Nanobody variants against a BIG2 domain-containing protein

Target, a BIG2 domain-containing protein from the Bacteroidota/Chlorobiota group: MKIEMLLLTVISLFALSCSTEPEPRAHIAVFPTTMTLKVGTSRPASAIVRDYKGIAPTIVWFSRGGAVALFPVSGTLVTVTGRQVGVDAARATVSSYTVDDGFLTVTVTR

Starting nanobody (VHH), 113 residues: DVQLQASGGGSVQAGGSLRLSCVASQNISRFFFMGWYRQVPGSQRERVALIRGGSTSYAGSVEGRFTISRDNAKNSIYLQMNNLKPEDSAVYYCRAPTWDDYWGQGTQVTVSS

Computed backbone of the complex, before any changes:
């Protein structure tokens, strides 16, 4: 966030020639962004890298806690399984540091 | 929490070699992937090399010159950097992401012509 403000400040020295709007940052869009599951049930989720120049790196998924299980742990599609009652999350990330992560909040109920 | 300690940086003339090490405080077999990244001041960090299981991948600018490896017994990954160029000068960071991103403190590599 602050880095992009600094880039805009530097770009302003050359703004007359270059920029009508900032370039969008590469990011991971997750669908859905929220989900509710009963323990022992599963629902799919997906993610895609947007605004990445070139071939997008492979998406990898991590859960925040132990209330959900994720499988497979890499690729654009993941199956989310409720394991324990609680609130958990899944993080979609890539090996490239220049891509903003995507997140899915999961509520697991009885 | 995971702590990562990166080392092995230094100054070297172009064409030389360095070997970076990154030691983790936990068993590295638990990480889906680990990698090396580098940053020149004023730029974003860029991926240099990645290791996942037995598979490796590299940024195009270093392919054929750099080799990432893993030693589970020492909880370490390494970056062997050969035929170094001035463009390789940067702070090098190791990374081990889970739900959180764990990064080493960085080790400076300086390559003079």
């Amino acid at each position: 966030m602050k880095i992009e403000m600094l880039l805009l400040t530097v770009i302003s020295l050359f703004a007359l020639s270059c920029s009508t709007e900032p370039e969008p940052r590469a990011h991971i869009a997750v669908f859905p962004t929220t989900m509710t599951l009963k323990v022992g049930t599963s629902r799919p989720a997906s993610a895609i890298v947007r605004d990445y120049k070139g071939i997008a790196p492979t998406i990898v998924w991590f859960s925040r806690g132990g209330a959900v299980a994720l499988f497979p742990v890499s690729g654009t599609l993941v199956t989310v399984t409720g394991r324990q009652v609680g609130v958990d999350a899944a993080r979609a990330t890539v090996s490239s540091y220049t891509v903003d992560d995507g997140f899915l909040t999961v509520t697991v109920t009885r | 929490d995971v702590q990562l300690q990166a080392s092995g940086g230094g100054s070297v003339q172009a064409g030389g070699s360095l070997r970076l090490s990154c030691v983790a405080s936990q068993n590295i077999s638990r990480f889906f992937f680990m990698g090396w990244y580098r940053q020149v001041p004023g730029s974003q960090r860029e991926r240099v090399a990645l290791i996942r299981g037995g598979s490796t991948s590299y940024a195009g600018s270093v392919e054929g010159r750099f080799t990432i490896s893993r030693d589970n017994a020492k909880n370490s990954i390494y970056l062997q950097m050969n035929n170094l160029k001035p463009e390789d000068s940067a702070v090098y960071y190791c990374r081990a992401p889970t739900w959180d991103d764990y990064w080493g403190q960085g080790t400076q590599v300086t390559v003079s012509s």

The site combines strand residues of the target, including V60, F62, S63, A89 to R91 and F103, with loop residues such as R64, V73, S74 and V94 to T98. At the start, the binder's CDR1 lies against V60, its CDR3 meets R91 and the residues around it, and its framework sits against S95 and Y97. Numbering runs sequentially along each chain and follows no antibody scheme. All structures and effects on binding here are estimates from a structure prediction model, not measurements.

1. P97->V, in the binder's CDR3, is predicted to impair binding. The proline only grazes target F62 and R91, yet with valine the model cannot settle on a placement for the nanobody. Proline restricts the backbone, so its value may lie in shaping the loop that carries binder T98 and W99. The starting design remains the current lead.

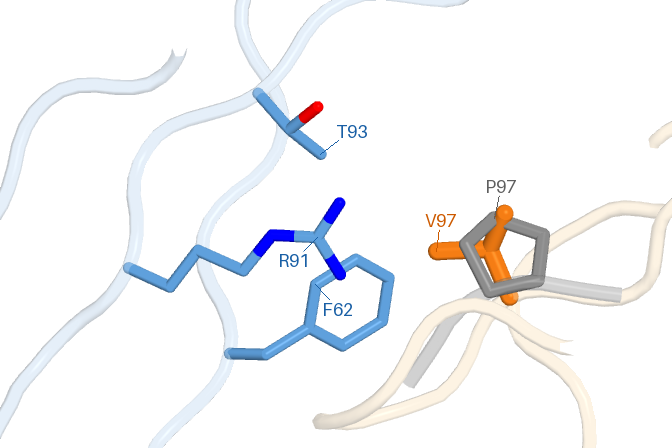
P97->V overlaid on the earlier design's pose near target F62, R91 and T93, with the old side chain gray, the new one orange and target residues blue. Only one of the repeated predictions is pictured each time, with dashes for its possible hydrogen bonds; the text counts only contacts that most of the models share.

2. With T98->P, one position along CDR3, the nanobody is less likely to bind, by the model. The threonine makes a backbone hydrogen bond to target R91, while the proline variant has no reliable pose. Proline lacks an amide hydrogen and allows few backbone angles, and either feature could disrupt that pairing. The swap is dropped.

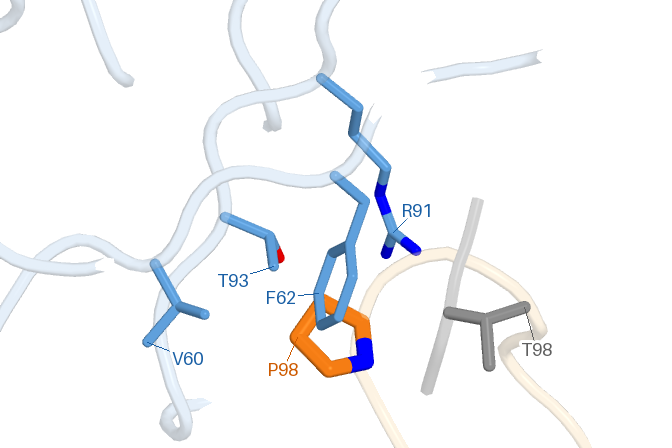
T98->P overlaid on the earlier design's pose, with target V60, F62, R91 and T93.

3. R95->G, at the base of the binder's CDR3, comes out behind in the prediction. The arginine sits close to the like charge of target R91, but it also hydrogen-bonds to the backbone of target S95. Glycine removes both, and the placement becomes uncertain. The hydrogen bond, or the support a long side chain gives the loop, seems to outweigh any repulsion, and R95 stays.

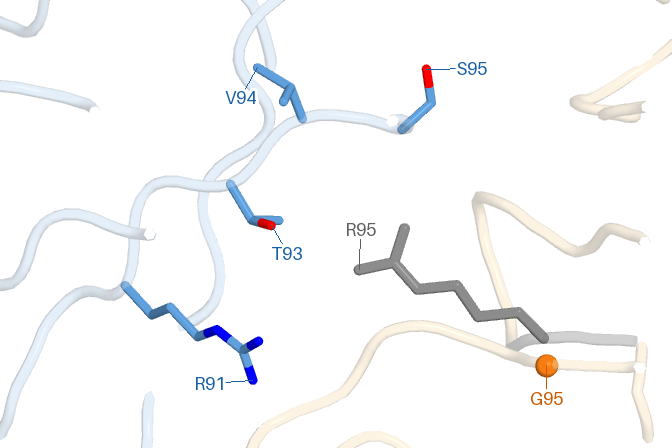
R95->G beside target R91, T93, V94 and S95.

4. L50->I, in the binder's CDR2, is expected to enhance affinity greatly. Leucine and isoleucine both pack against target S95, so the contacts do not explain the gain. Isoleucine branches closer to the backbone and favors strand geometry, which might steady this part of the binder. This variant becomes the current lead.

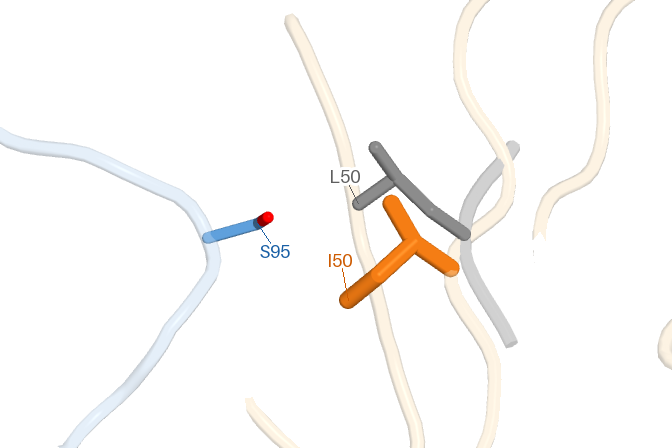
L50->I next to target S95.

5. F32->Y, in the binder's CDR1, leaves predicted binding about where it was. The phenylalanine rests on target V60, F62, V73 and S74. Tyrosine keeps the hydrophobic partners but loses S74, while binder Q44 picks up a contact with target T98. The patch appears to accept either ring, with no clear return on the hydroxyl, and the current lead keeps F32.

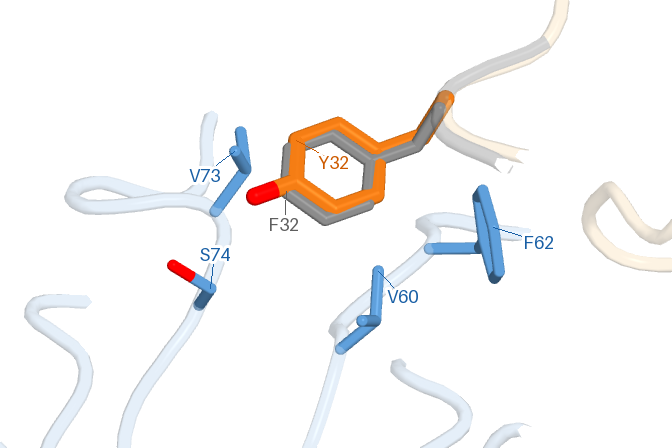
F32->Y among target V60, F62, V73 and S74.

6. For F33->L, also in CDR1, the predicted effect is positive. Phenylalanine touches target V60 and S95, and the smaller leucine only S95. Elsewhere, binder R52 now packs against target T58 and V60, and binder R45 gains a backbone hydrogen bond to target Y97. Removing bulk may let the surrounding surfaces settle together, more than repaying the lost contact. The current lead now carries I50 and L33.

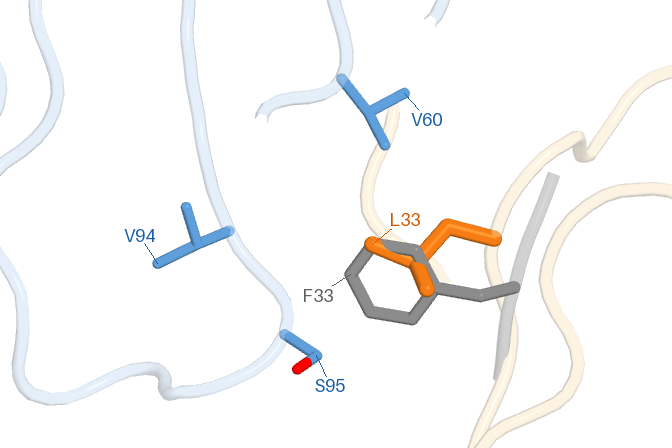
F33->L with target V60, V94 and S95.

7. P97->V, made this time on the current lead, is predicted to impair binding severely. The proline again has only a glancing contact with target F62 and R91, and the valine variant again has no dependable pose. The same direction of change in two backgrounds supports a role in holding the shape of CDR3, so the proline is retained.

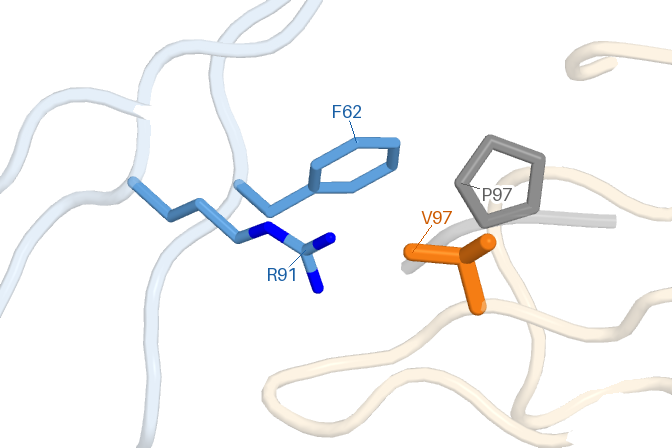
P97->V near target F62 and R91.

8. W99->D, in the binder's CDR3, is expected to reduce affinity sharply. Tryptophan spreads across target S63, R64, A89, A90, R91 and F103, and its backbone hydrogen-bonds to R91. With aspartate, the model cannot place the binder with any assurance. Although the nearby arginines could complement a negative charge, a short carboxylate probably cannot replace a broad ring lying on alanines, a phenylalanine and the arginines' aliphatic stems. W99 stays.

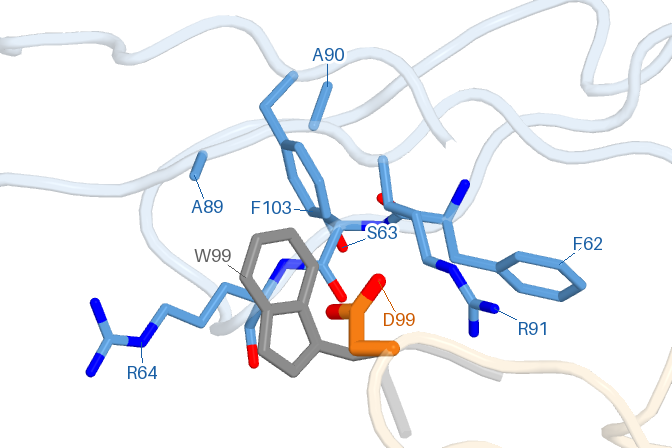
W99->D overlaid on the earlier design's pose, with target F62, S63, R64, A89, A90, R91 and F103.

9. W99->Y comes out behind the current lead in the prediction. Tyrosine keeps all of the tryptophan's partners, including the backbone bond to target R91, and even adds target F62. The contacts alone therefore do not account for the decline. A single ring may cover the same residues less fully than the larger indole, and the swap is not kept.

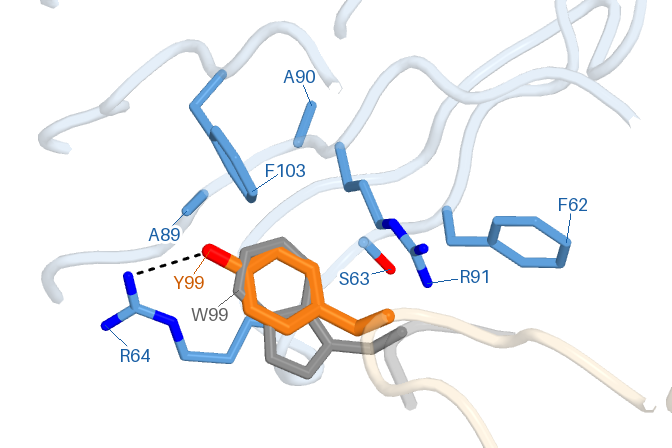
W99->Y against target F62, S63, R64, A89, A90, R91 and F103.

10. F32->L in CDR1 makes the nanobody much less likely to bind, by the model. In the current lead the ring spans target V60, V73 and S74, whereas leucine reaches only V73. Since tyrosine is tolerated here, the position seems to need the length and flat face of an aromatic side chain, beyond simple hydrophobicity. Leucine is set aside.

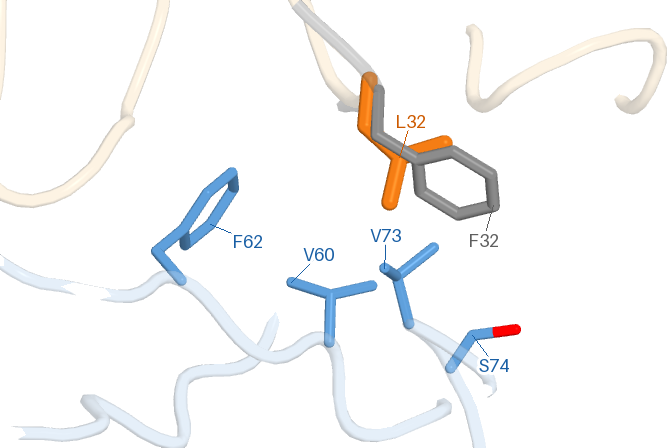
F32->L with target V60, F62, V73 and S74.

11. The predicted effect of W99->A is strongly negative. A methyl group replaces the ring that covers target S63, R64, A89 to R91 and F103, and no convincing pose remains. Alanine adds no charge, so the loss of packing surface is the simplest explanation common to all three replacements at this position. The current lead is unchanged.

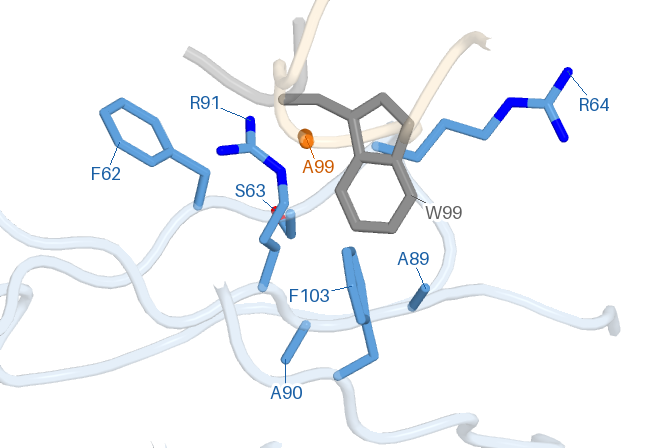
W99->A facing target F62, S63, R64, A89, A90, R91 and F103.

12. D100->S, in the binder's CDR3, makes little difference to the prediction. Both aspartate and serine only brush target R91. An acid near an arginine need not contribute much, and this one appears too peripheral for its charge to matter. The current lead keeps D100.

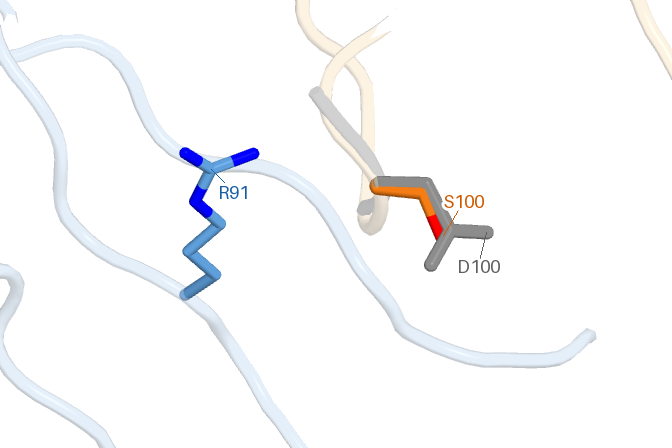
D100->S near target R91.

13. F32->Y in CDR1 and S57->T in CDR2, made together, are predicted to improve binding. Tyrosine keeps the phenylalanine's contacts with target V60, V73 and S74, and neither serine nor threonine at binder position 57 touches the target consistently. Binder T98 gains packing against target F62. The tyrosine swap alone is neutral in variant 5, but that background still has F33, and the threonine is not tested alone, so neither swap can take the credit. Both pass into the current lead.

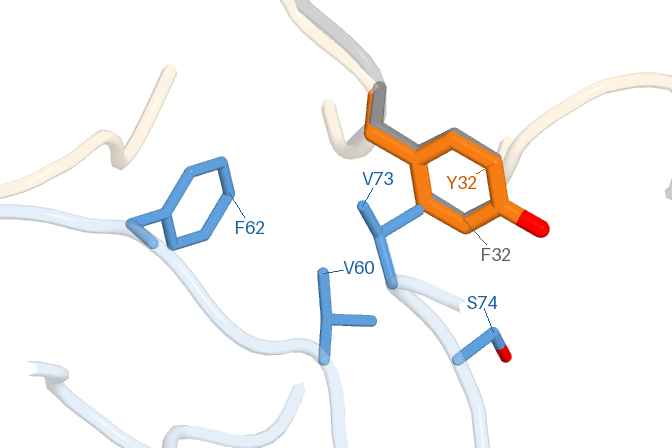
F32->Y with target V60, F62, V73 and S74.

14. R52->S in CDR2, paired with D101->H in CDR3, falls far behind in the prediction. Binder R52 packs against target T58 and V60, and binder D101 forms a salt bridge with target R91. Serine is much shorter than arginine and histidine has no negative charge, so both interactions are probably lost, though the pose is too uncertain to tell. The blame cannot be divided between the swaps, and neither is kept.

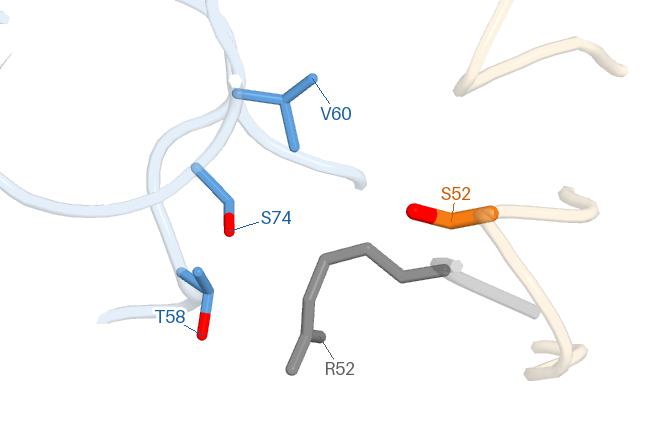
R52->S with target T58, V60 and S74.

15. W99->Y, repeated on the current lead, is expected to reduce affinity substantially. Tyrosine again keeps the backbone bond to target R91 and reaches F62, but now loses target A90, and binder T98 loses its own contact with F62. The smaller ring may sit differently and disturb its neighbor. Tryptophan is favored in both backgrounds and remains in place.

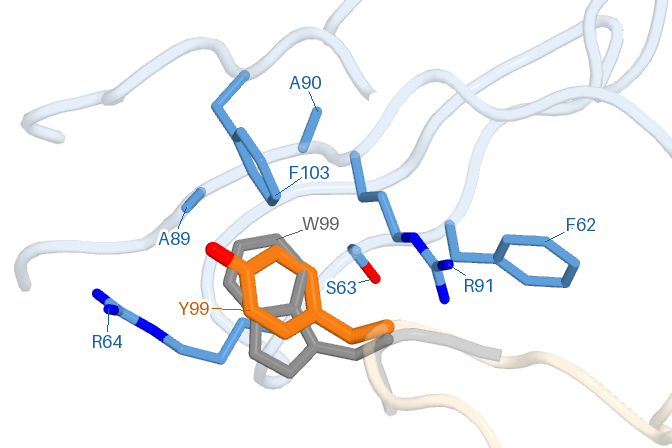
W99->Y among target F62, S63, R64, A89, A90, R91 and F103.

16. R95->S, at the base of CDR3, is predicted to impair binding heavily. In the current lead the arginine packs against target Y97 as well as bonding to the backbone of target S95. Serine removes the like charge near target R91 but leaves the model without a trustworthy pose. It can donate a hydrogen bond, yet like glycine it probably lacks the reach to do the arginine's job. R95 is kept.

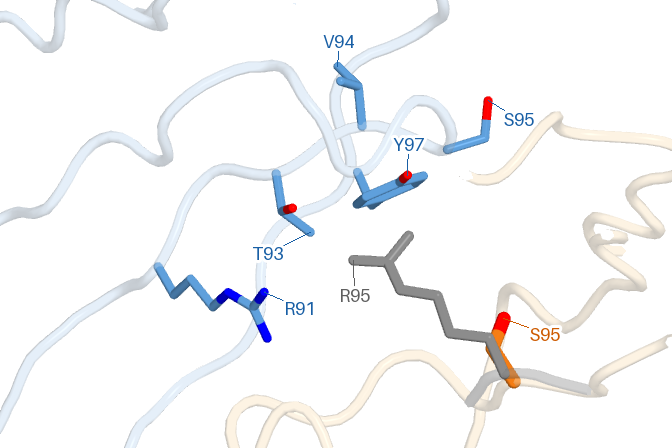
R95->S overlaid on the earlier design's pose, with target R91, T93, V94, S95 and Y97.

17. With D101->K in the binder's CDR3, binding is far less likely, by the model. The aspartate's salt bridge to target R91 is traded for a positive charge, and the placement is no longer well defined. Losing the ion pair and adding repulsion is a plausible cause. It fits variant 14 too, although it does not show that histidine alone is responsible there. The swap is discarded.

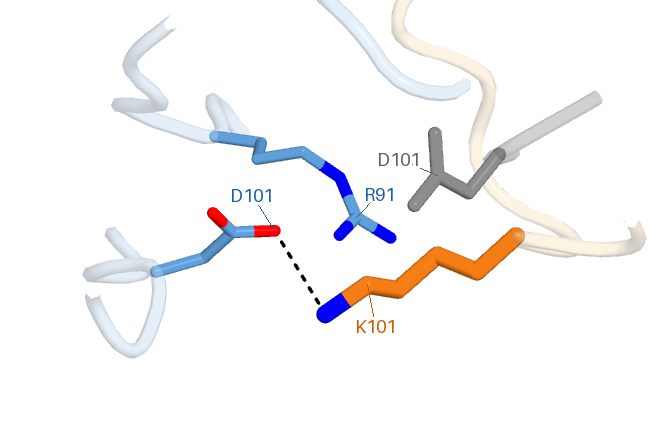
Binder D101->K with the target's R91 and the target's own D101.

The best design overall is variant 13, which carries F32->Y, F33->L, L50->I and S57->T. It comes out far ahead of the start in the prediction, with moderate confidence in the modelled interface.

Final nanobody: DVQLQASGGGSVQAGGSLRLSCVASQNISRFYLMGWYRQVPGSQRERVAIIRGGSTTYAGSVEGRFTISRDNAKNSIYLQMNNLKPEDSAVYYCRAPTWDDYWGQGTQVTVSS

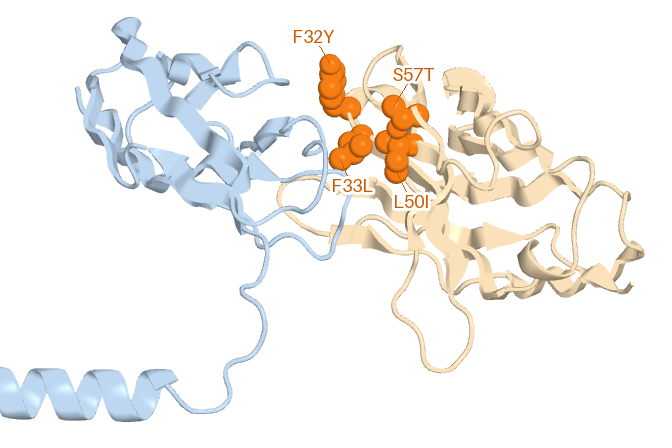
The whole final complex, with the target pale blue, the binder pale orange and side chains that differ from the start as orange spheres.

Against this target, the predictions favor a CDR3 built around target R91. Binder W99 supplies a large aromatic surface over target S63, R64, A89 to R91 and F103. Binder T98 and W99 pair with R91 through their backbones, and binder D101 offers it a negative charge. The loop does best with P97 and with the long R95, which reaches target S95 and Y97, while D100 tolerates serine.

Outside CDR3, the model prefers an aromatic ring at binder position 32 for the patch around target V60 and V73. Against target S95 it prefers aliphatic side chains, leucine at 33 and isoleucine at 50. Binder R52 covers target T58 and V60, and framework Y37, R45, R47 and W103 hold the target's S95 to Y97 loop, though none of these is tested alone.

The predictions argue against shrinking binder positions 32, 95 or 99, putting valine at 97 or proline at 98, and reversing the charge at 101. Neither a like charge nearby nor a sparse set of contacts is reason enough to replace a residue.